# Shaping a minibinder for Immunity protein 53

The target is Immunity protein 53 from *Paenibacillus*, or possibly one domain of it. The binding site spans a helical face, two tryptophans in loops, and a patch of strands with their adjoining loops.

Target sequence: MGTDIHCFVEQKMYRYAGLDDTGIWISIDKWTKSSWAILYSERNEEAPWVVEREDMIFKDRNYNLFAILANIRNSDQMPFISEPRGLPDDVSPEIRLQMKYGDYHSTTWFTAKELLEYNWDQVFEFEDETMDGKVFIDTVNYMECSRAFLDVVKRLVARENPSNMRLIITFDS

Starting minibinder, 71 residues: MILHEYETPARSFILYEEDGEYYVSFEERDPETGSEEVFIYPGLTQEDVDGFSDDDPLAFYMKFRSQAEEQ

Computed backbone of the complex, before any changes:
Amino acid sequence: MGTDIHCFVEQKMYRYAGLDDTGIWISIDKWTKSSWAILYSERNEEAPWVVEREDMIFKDRNYNLFAILANIRNSDQMPFISEPRGLPDDVSPEIRLQMKYGDYHSTTWFTAKELLEYNWDQVFEFEDETMDGKVFIDTVNYMECSRAFLDVVKRLVARENPSNMRLIITFDS
Amino acid sequence: MILHEYETPARSFILYEEDGEYYVSFEERDPETGSEEVFIYPGLTQEDVDGFSDDDPLAFYMKFRSQAEEQ
Repeated sequence: MGTDIHCFVEQKMYRYAGLDDTGIWISIDKWTKSSWAILYSERNEEAPWVVEREDMIFKDRNYNLFAILANIRNSDQMPFISEPRGLPDDVSPEIRLQMKYGDYHSTTWFTAKELLEYNWDQVFEFEDETMDGKVFIDTVNYMECSRAFLDVVKRLVARENPSNMRLIITFDS
Repeated sequence: MILHEYETPARSFILYEEDGEYYVSFEERDPETGSEEVFIYPGLTQEDVDGFSDDDPLAFYMKFRSQAEEQ
């Protein structure tokens, strides 16, 4: 228990029409020097760059969502989008640096288009057990567990092509 | 004269005025190696400068970085 999701966001920037159509991914997260800057100054150290918790686009601890996104703690073997894909080779340098020094696991990524096109209308049924040993059928409604997350994704692409928005998703402990 | 600044671990820009003209200088660096590239967009209009917002500096970055020339 105690696994948290960390979502970073990238937007694709095209340099020139017709000459450079590969584009580059730009981190659009709010990077700031740590709010604990005085502690680092007292140790004669520079405060690290972070995305503070209040600036994170999504921070809900929702283990069903984590299982659906990347097979995280998916003991019931619910259908999921993919195994963790790792950090993409073309990730923005800010996020690459963060992944190098953070205590993260199961890093993955999706375009906003992929996330919005996934079938969130699924309902997964599984057997569970009461404390006195009675077996019952419980369900996971994918839309119910993902609604807050998908609302964030929809806001990110409100004015953008969903193929040009990418989430880098990782987990701590 | 520096009018606005923006910085992350891997990129920054400085919007500045020199001799009555407006420029934005972008620096992009590999934070692991220290390797860096500089790009300049000259000839910003007063309207461009007035469009800057402290609340969304990345909108400014995205608009002008793609048009900037490597140094």

Every structure and binding outcome here is a computer prediction, not a measurement. Each mutant is built on the current lead, the best design so far, and compared with it. Residues belong to the binder unless marked as the target's.

## The second helix and the loop after the first strand

The likely effect of Phe39→Leu and Arg65→Asp is weaker predicted binding. Arg65 rests on target Met13, near the like-charged target Arg15. Aspartate turns that repulsion into a salt bridge but gives up the methionine, while Ser66 loses target Arg15. The lost packing may outweigh the new charge pair, though position 39, off the interface, could also matter.

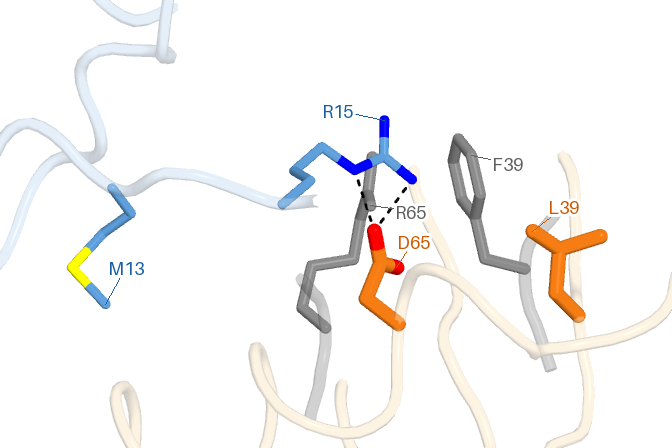
Arg65→Asp and Phe39→Leu, with old side chains gray, new ones orange, and target Met13 and Arg15 blue. Here and below, any dashes link polar atoms that lie close in one sampled model; the discussion ignores those that don't recur across predictions.

Once Pro9→Trp and Tyr61→Met are in the sequence, predicted affinity is lower. Loop residue Pro9 nestles against target Trp31, Trp49 and Glu94. Tryptophan keeps these and adds target Leu97 and Gln98, but Pro31 leaves target Pro93. Position 61 makes no steady contact either way. Proline's rigidity may be worth more than extra reach.

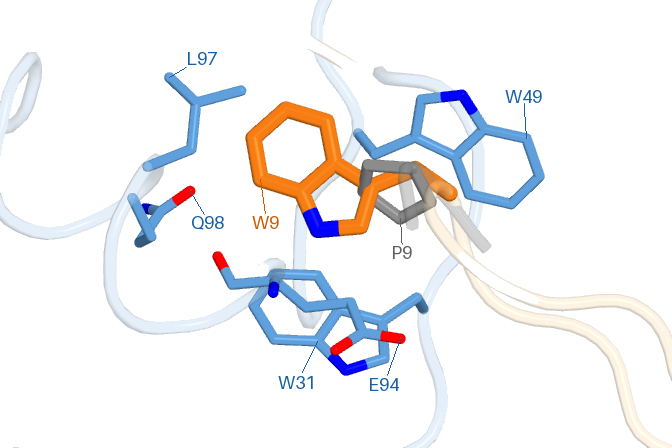
Pro9→Trp with target Trp31, Trp49, Glu94, Leu97 and Gln98.

Modelled binding after Ala10→Leu, Arg29→Phe and Ser66→Trp deteriorates sharply, leaving no reliable bound structure. In the lead, Ala10 fits against target Pro93 and Glu94, Arg29 grazes that proline, and Ser66 meets target Arg15. Crowding at the two small residues is one possible cause.

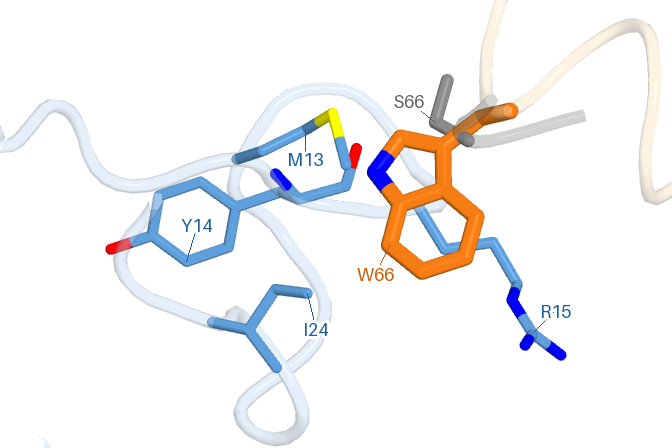
Ser66→Trp with target Met13, Tyr14 and Arg15.

In the presence of Arg11→Glu, Glu32→Met and Phe39→Leu, computed binding appears greatly diminished, and the binder's placement is uncertain. The lead's Arg11 and Glu32 form salt bridges with target Glu94 and Lys100, respectively. Neither replacement can do so, and Glu11 could repel target Glu94.

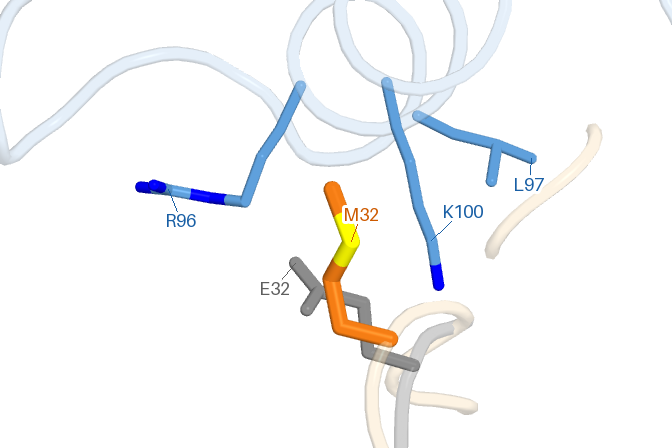
Glu32→Met with target Arg96, Leu97 and Lys100.

The expected effect of Glu7→Arg, Pro9→Gly and Ala10→Asp is much weaker binding, with no trustworthy complex to inspect. Glu7, on the first strand, ordinarily lies against target Trp49. Glycine removes the proline ring beside the target's tryptophans, and Asp10 may bring negative charge too near target Glu94.

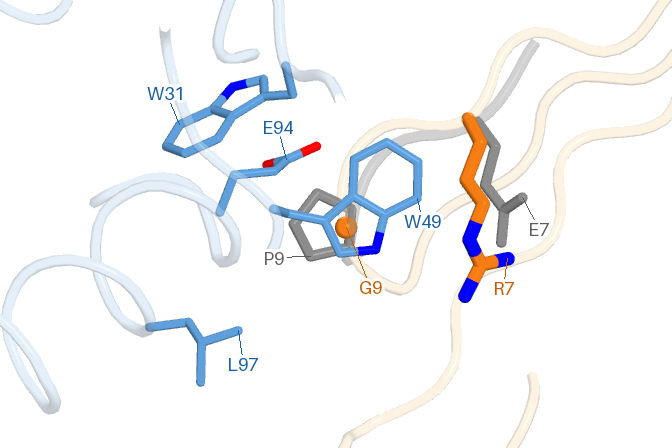
Pro9→Gly and Glu7→Arg, overlaid on the lead's pose, with target Trp31 and Trp49.

With Glu7→Tyr, Pro9→Leu and Arg29→Met in place, predicted affinity is far lower, and no convincing arrangement emerges. Tryptophan, glycine and leucine at position 9 all appear in poorer mutants, suggesting that proline shapes this loop, although none is tested alone.

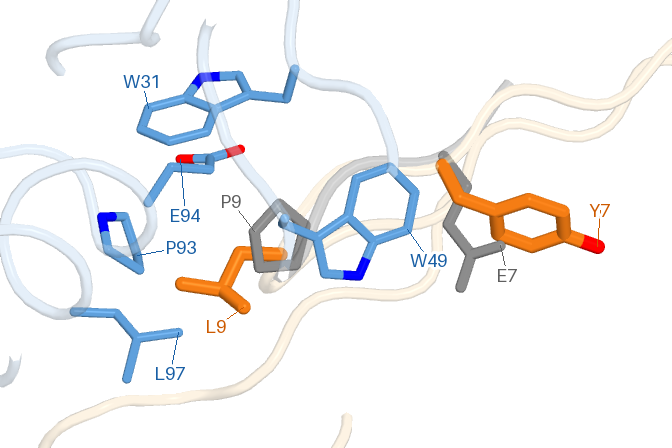
Pro9→Leu and Glu7→Tyr, overlaid on the lead's pose, with target Trp31, Trp49 and Glu94.

## Around the target's strands

Predicted binding after Ala10→Met, Leu58→His and Met62→Leu falls steeply. Positions 10 and 62 keep their partners. On the second helix, His58 still touches target Ile28 and adds hydrogen bonds to the target backbone. Elsewhere, however, Pro31 and Glu32 lose their hold on the target's helical face, which may cost more than the new bonds supply.

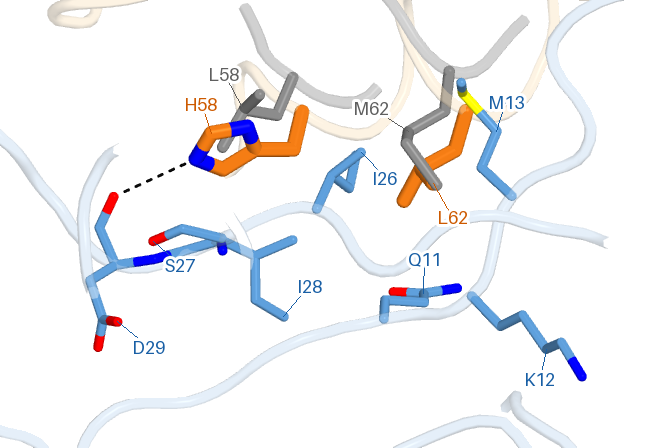
Met62→Leu and Leu58→His with target Gln11, Met13, Ile26 and Ile28.

With Arg11→Tyr, Pro31→Asn and Ser66→Asp, modelled binding appears much reduced, and the complex cannot be placed reliably. The lead's Pro31 sits on target Pro93 and Leu97, a nonpolar patch that probably suits asparagine poorly. The other mutations may contribute too.

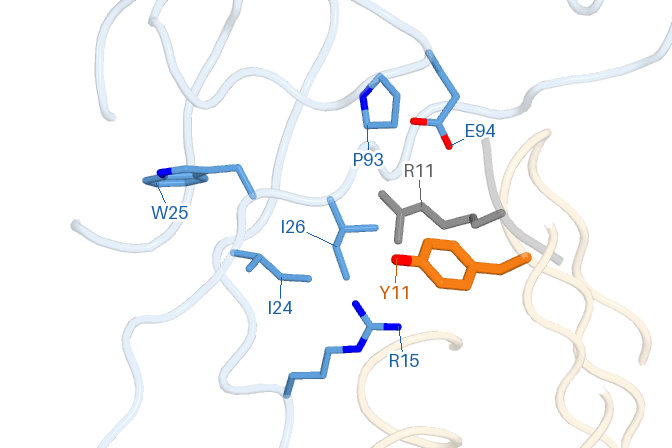
Arg11→Tyr with target Ile26, Pro93 and Glu94.

The predicted effect of Arg11→Leu and Met62→Ile is stronger binding, and this mutant becomes the current lead. On the second strand, Leu11 gives up arginine's contact with target Ile26 and its salt bridge to target Glu94, so that bridge seems dispensable. Ile62 retains target Gln11, Met13 and Ile26, while Tyr61 gains target Ile26 and Ser66 gains target Tyr16. The helix may sit better, but neither mutation can take sole credit.

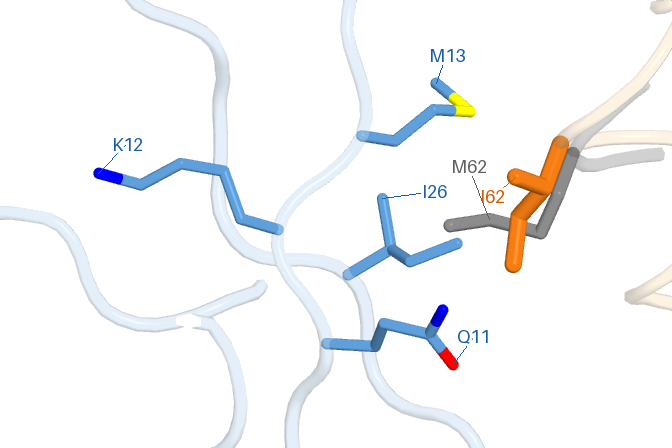
Met62→Ile with target Gln11, Met13 and Ile26.

## The Glu32 loop and other contact points

Once Thr8→Ile, Glu32→Arg and Leu58→Ala are introduced, expected affinity is far lower. Isoleucine cannot make threonine's hydrogen bond to target Glu94, and Arg32 leaves target Lys100 for target Asp90. Ala58 still touches target Ile28, but the binder shifts, pulling Glu7 and Ala10 off their partners. The lost polar pairings may help set its orientation.

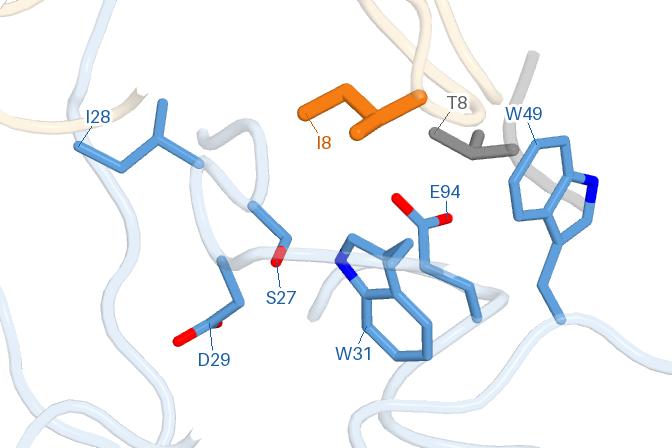
Thr8→Ile with target Ile28, Trp31 and Glu94.

Computed binding after Arg29→Lys, Glu32→Asp and Tyr61→Gln worsens greatly, without a dependable structure. Arg29 has no steady partner in the lead, whereas Tyr61 covers target Met13 and Ile26. Glutamine is probably a poor substitute on that hydrophobic surface. Asp32 keeps the negative charge, with less reach.

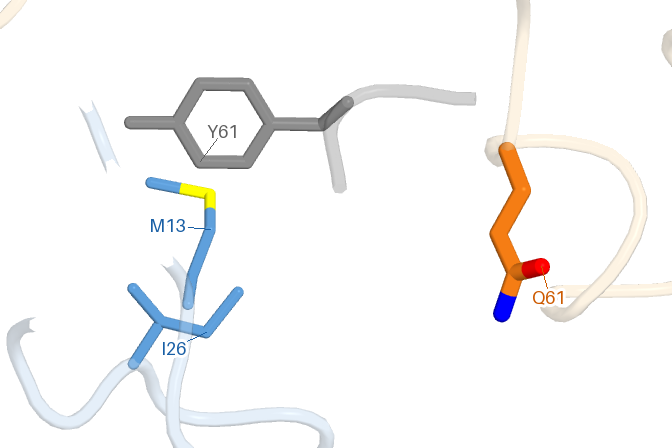
Tyr61→Gln, overlaid on the lead's pose, with target Met13 and Ile26.

In the presence of Glu32→Lys and Ser66→Phe, predicted binding is severely diminished, and the docking is unresolved. Lys32 would face the like charge of target Lys100, while phenylalanine may be too bulky where serine meets target Tyr16.

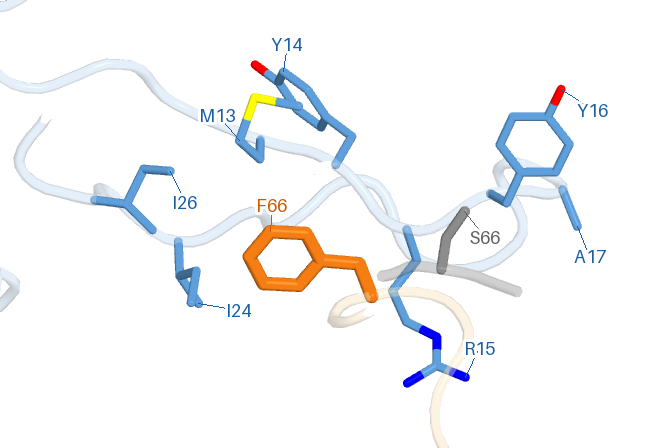
Ser66→Phe with target Tyr14, Arg15 and Tyr16.

Arg29→Lys, Pro31→Ala and Glu32→Asn are expected to make binding much weaker. Ala31 keeps target Pro93 but loses target Leu97, and Asn32 trades the salt bridge for a hydrogen bond to the backbone of target Asp89. The binder moves, with Glu7 leaving target Trp49 and Pro9 leaving target Trp31. This loop again looks like an anchor.

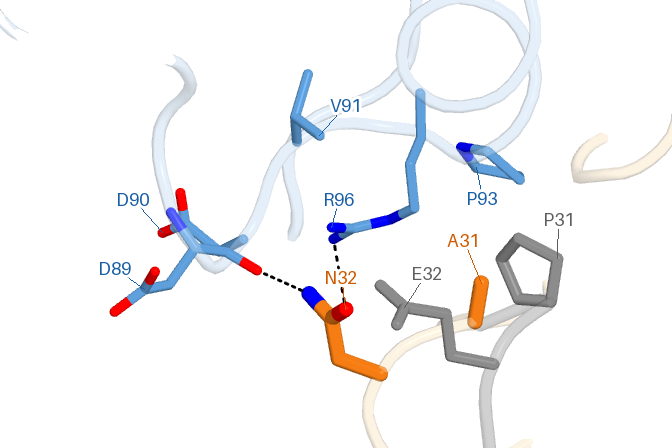
Glu32→Asn and Pro31→Ala, with the old binder overlaid on the new pose, beside target Asp89 and Pro93.

## Along the second helix

Once Tyr6→Val, Leu58→Met and Ser66→Pro are in the sequence, predicted affinity is higher, and all three join the current lead. Serine touched target Tyr16, whereas Pro66 lies against target Met13, Tyr14 and Arg15. Met58 keeps target Ile28, Val6 drops a glancing contact with target Asp29, and Asp56 gains a salt bridge to target Arg159. Ile62 loses target Ile26, and Arg65 loses target Arg15. Proline's compact ring plausibly helps, though its effect is not isolated.

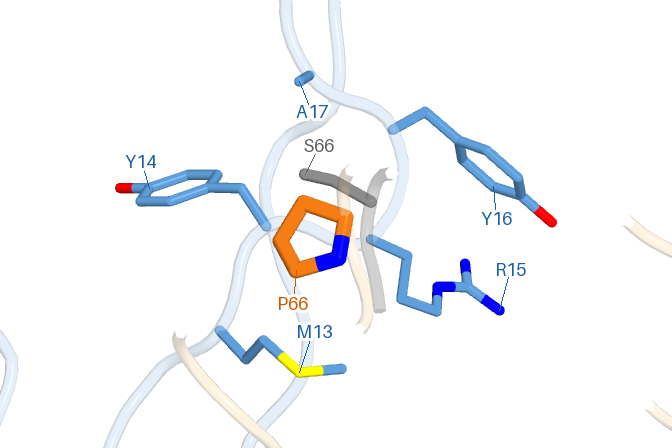
Ser66→Pro with target Met13, Tyr14, Arg15 and Tyr16.

Modelled binding after Asp56→Ser and Arg65→Lys remains comparable, so the lead stays. Lysine rests on target Met13 as arginine did. Ser56 loses the bridge to target Arg159, while Ile62 regains target Ile26. Either that bridge adds little or the changes offset each other.

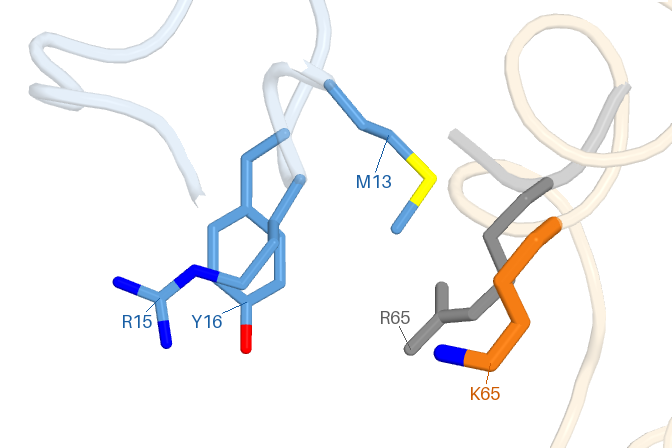
Arg65→Lys with target Met13, Arg15 and Tyr16.

With Asp56→Ile and Ala59→Phe present, computed binding appears far weaker, and no credible complex results. Since serine at 56 was tolerated, the missing salt bridge is unlikely to explain this alone. Phenylalanine may not fit where Ala59 skims target Arg159, or isoleucine may disturb the loop.

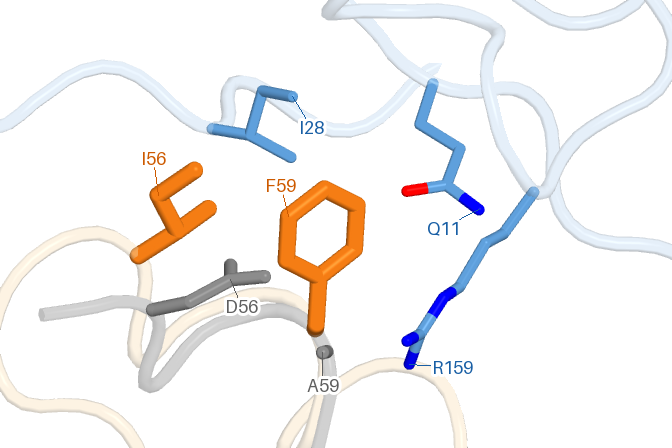
Ala59→Phe and Asp56→Ile with target Gln11, Ile28 and Arg159.

The likely effect of Leu11→Tyr, Tyr23→Thr and Pro66→Ser is much weaker predicted binding, with the binder's position in doubt. Serine removes the proline ring but served in earlier leads. That points toward Tyr11, bulkier than the leucine that grazes target Glu94, or toward a folding effect at position 23, which has no steady target contact.

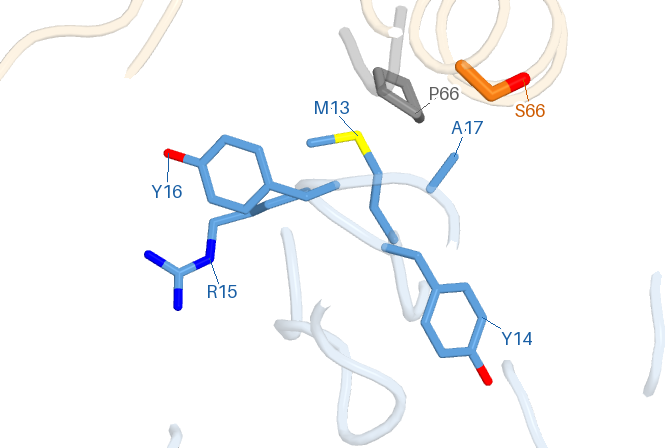
Pro66→Ser with target Met13, Tyr14 and Arg15.

Once Glu32→Asp, Met58→Leu and Ile62→Glu are in, expected affinity is far lower. Asp32 preserves the bridge to target Lys100, and Leu58 touches target Met13, Ile26 and Ile28. Glu62 is the likeliest culprit, since it loses target Gln11 and brings negative charge near target Glu160. Thr8 also loses its packing against target Trp31 and Glu94.

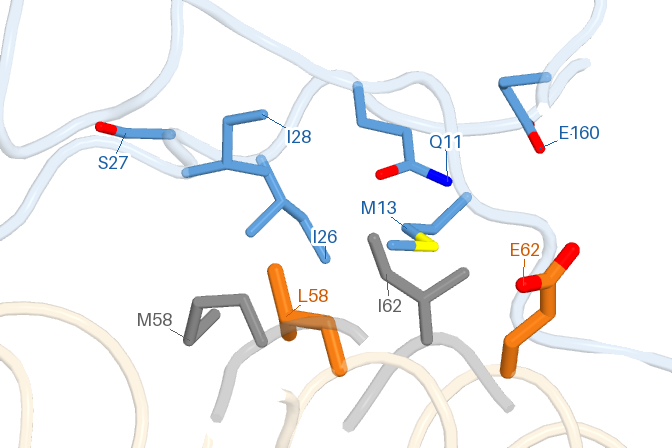
Met58→Leu and Ile62→Glu with target Gln11, Met13, Ile28 and Glu160.

## The whole interface

The best design carries Tyr6→Val, Arg11→Leu, Leu58→Met, Met62→Ile and Ser66→Pro, and is predicted to bind far better than the start.

Final sequence: MILHEVETPALSFILYEEDGEYYVSFEERDPETGSEEVFIYPGLTQEDVDGFSDDDPMAFYIKFRPQAEEQ

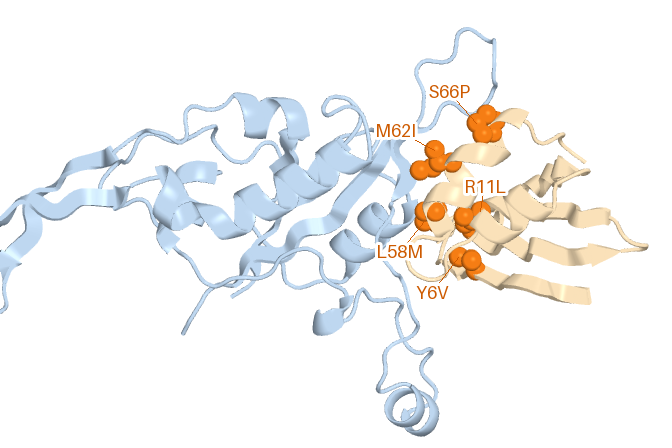
The final complex, with the target pale blue, the binder pale orange, and side chains that differ from the start as orange spheres.

The predictions favor keeping Glu7, Thr8, Pro9 and Ala10 against the target's tryptophans and helical face, with a hydrogen-bonding side chain at 8, a rigid ring at 9 and a small residue at 10. They also favor proline at 31, on target Pro93 and Leu97, and an acid at 32 to pair with target Lys100.

On the second helix, they favor hydrophobic side chains at 58, 61 and 62 over target Met13, Ile26 and Ile28, a long arginine or lysine at 65, and proline at 66. They disfavor large aromatics at 11, 59 and 66, acids at 62 and 65, and positive charge at 32. These preferences are inferred from combined mutations, but together they suggest a binder that holds both the target's helical face and its strand patch, and avoids buying contacts on one by letting go of the other.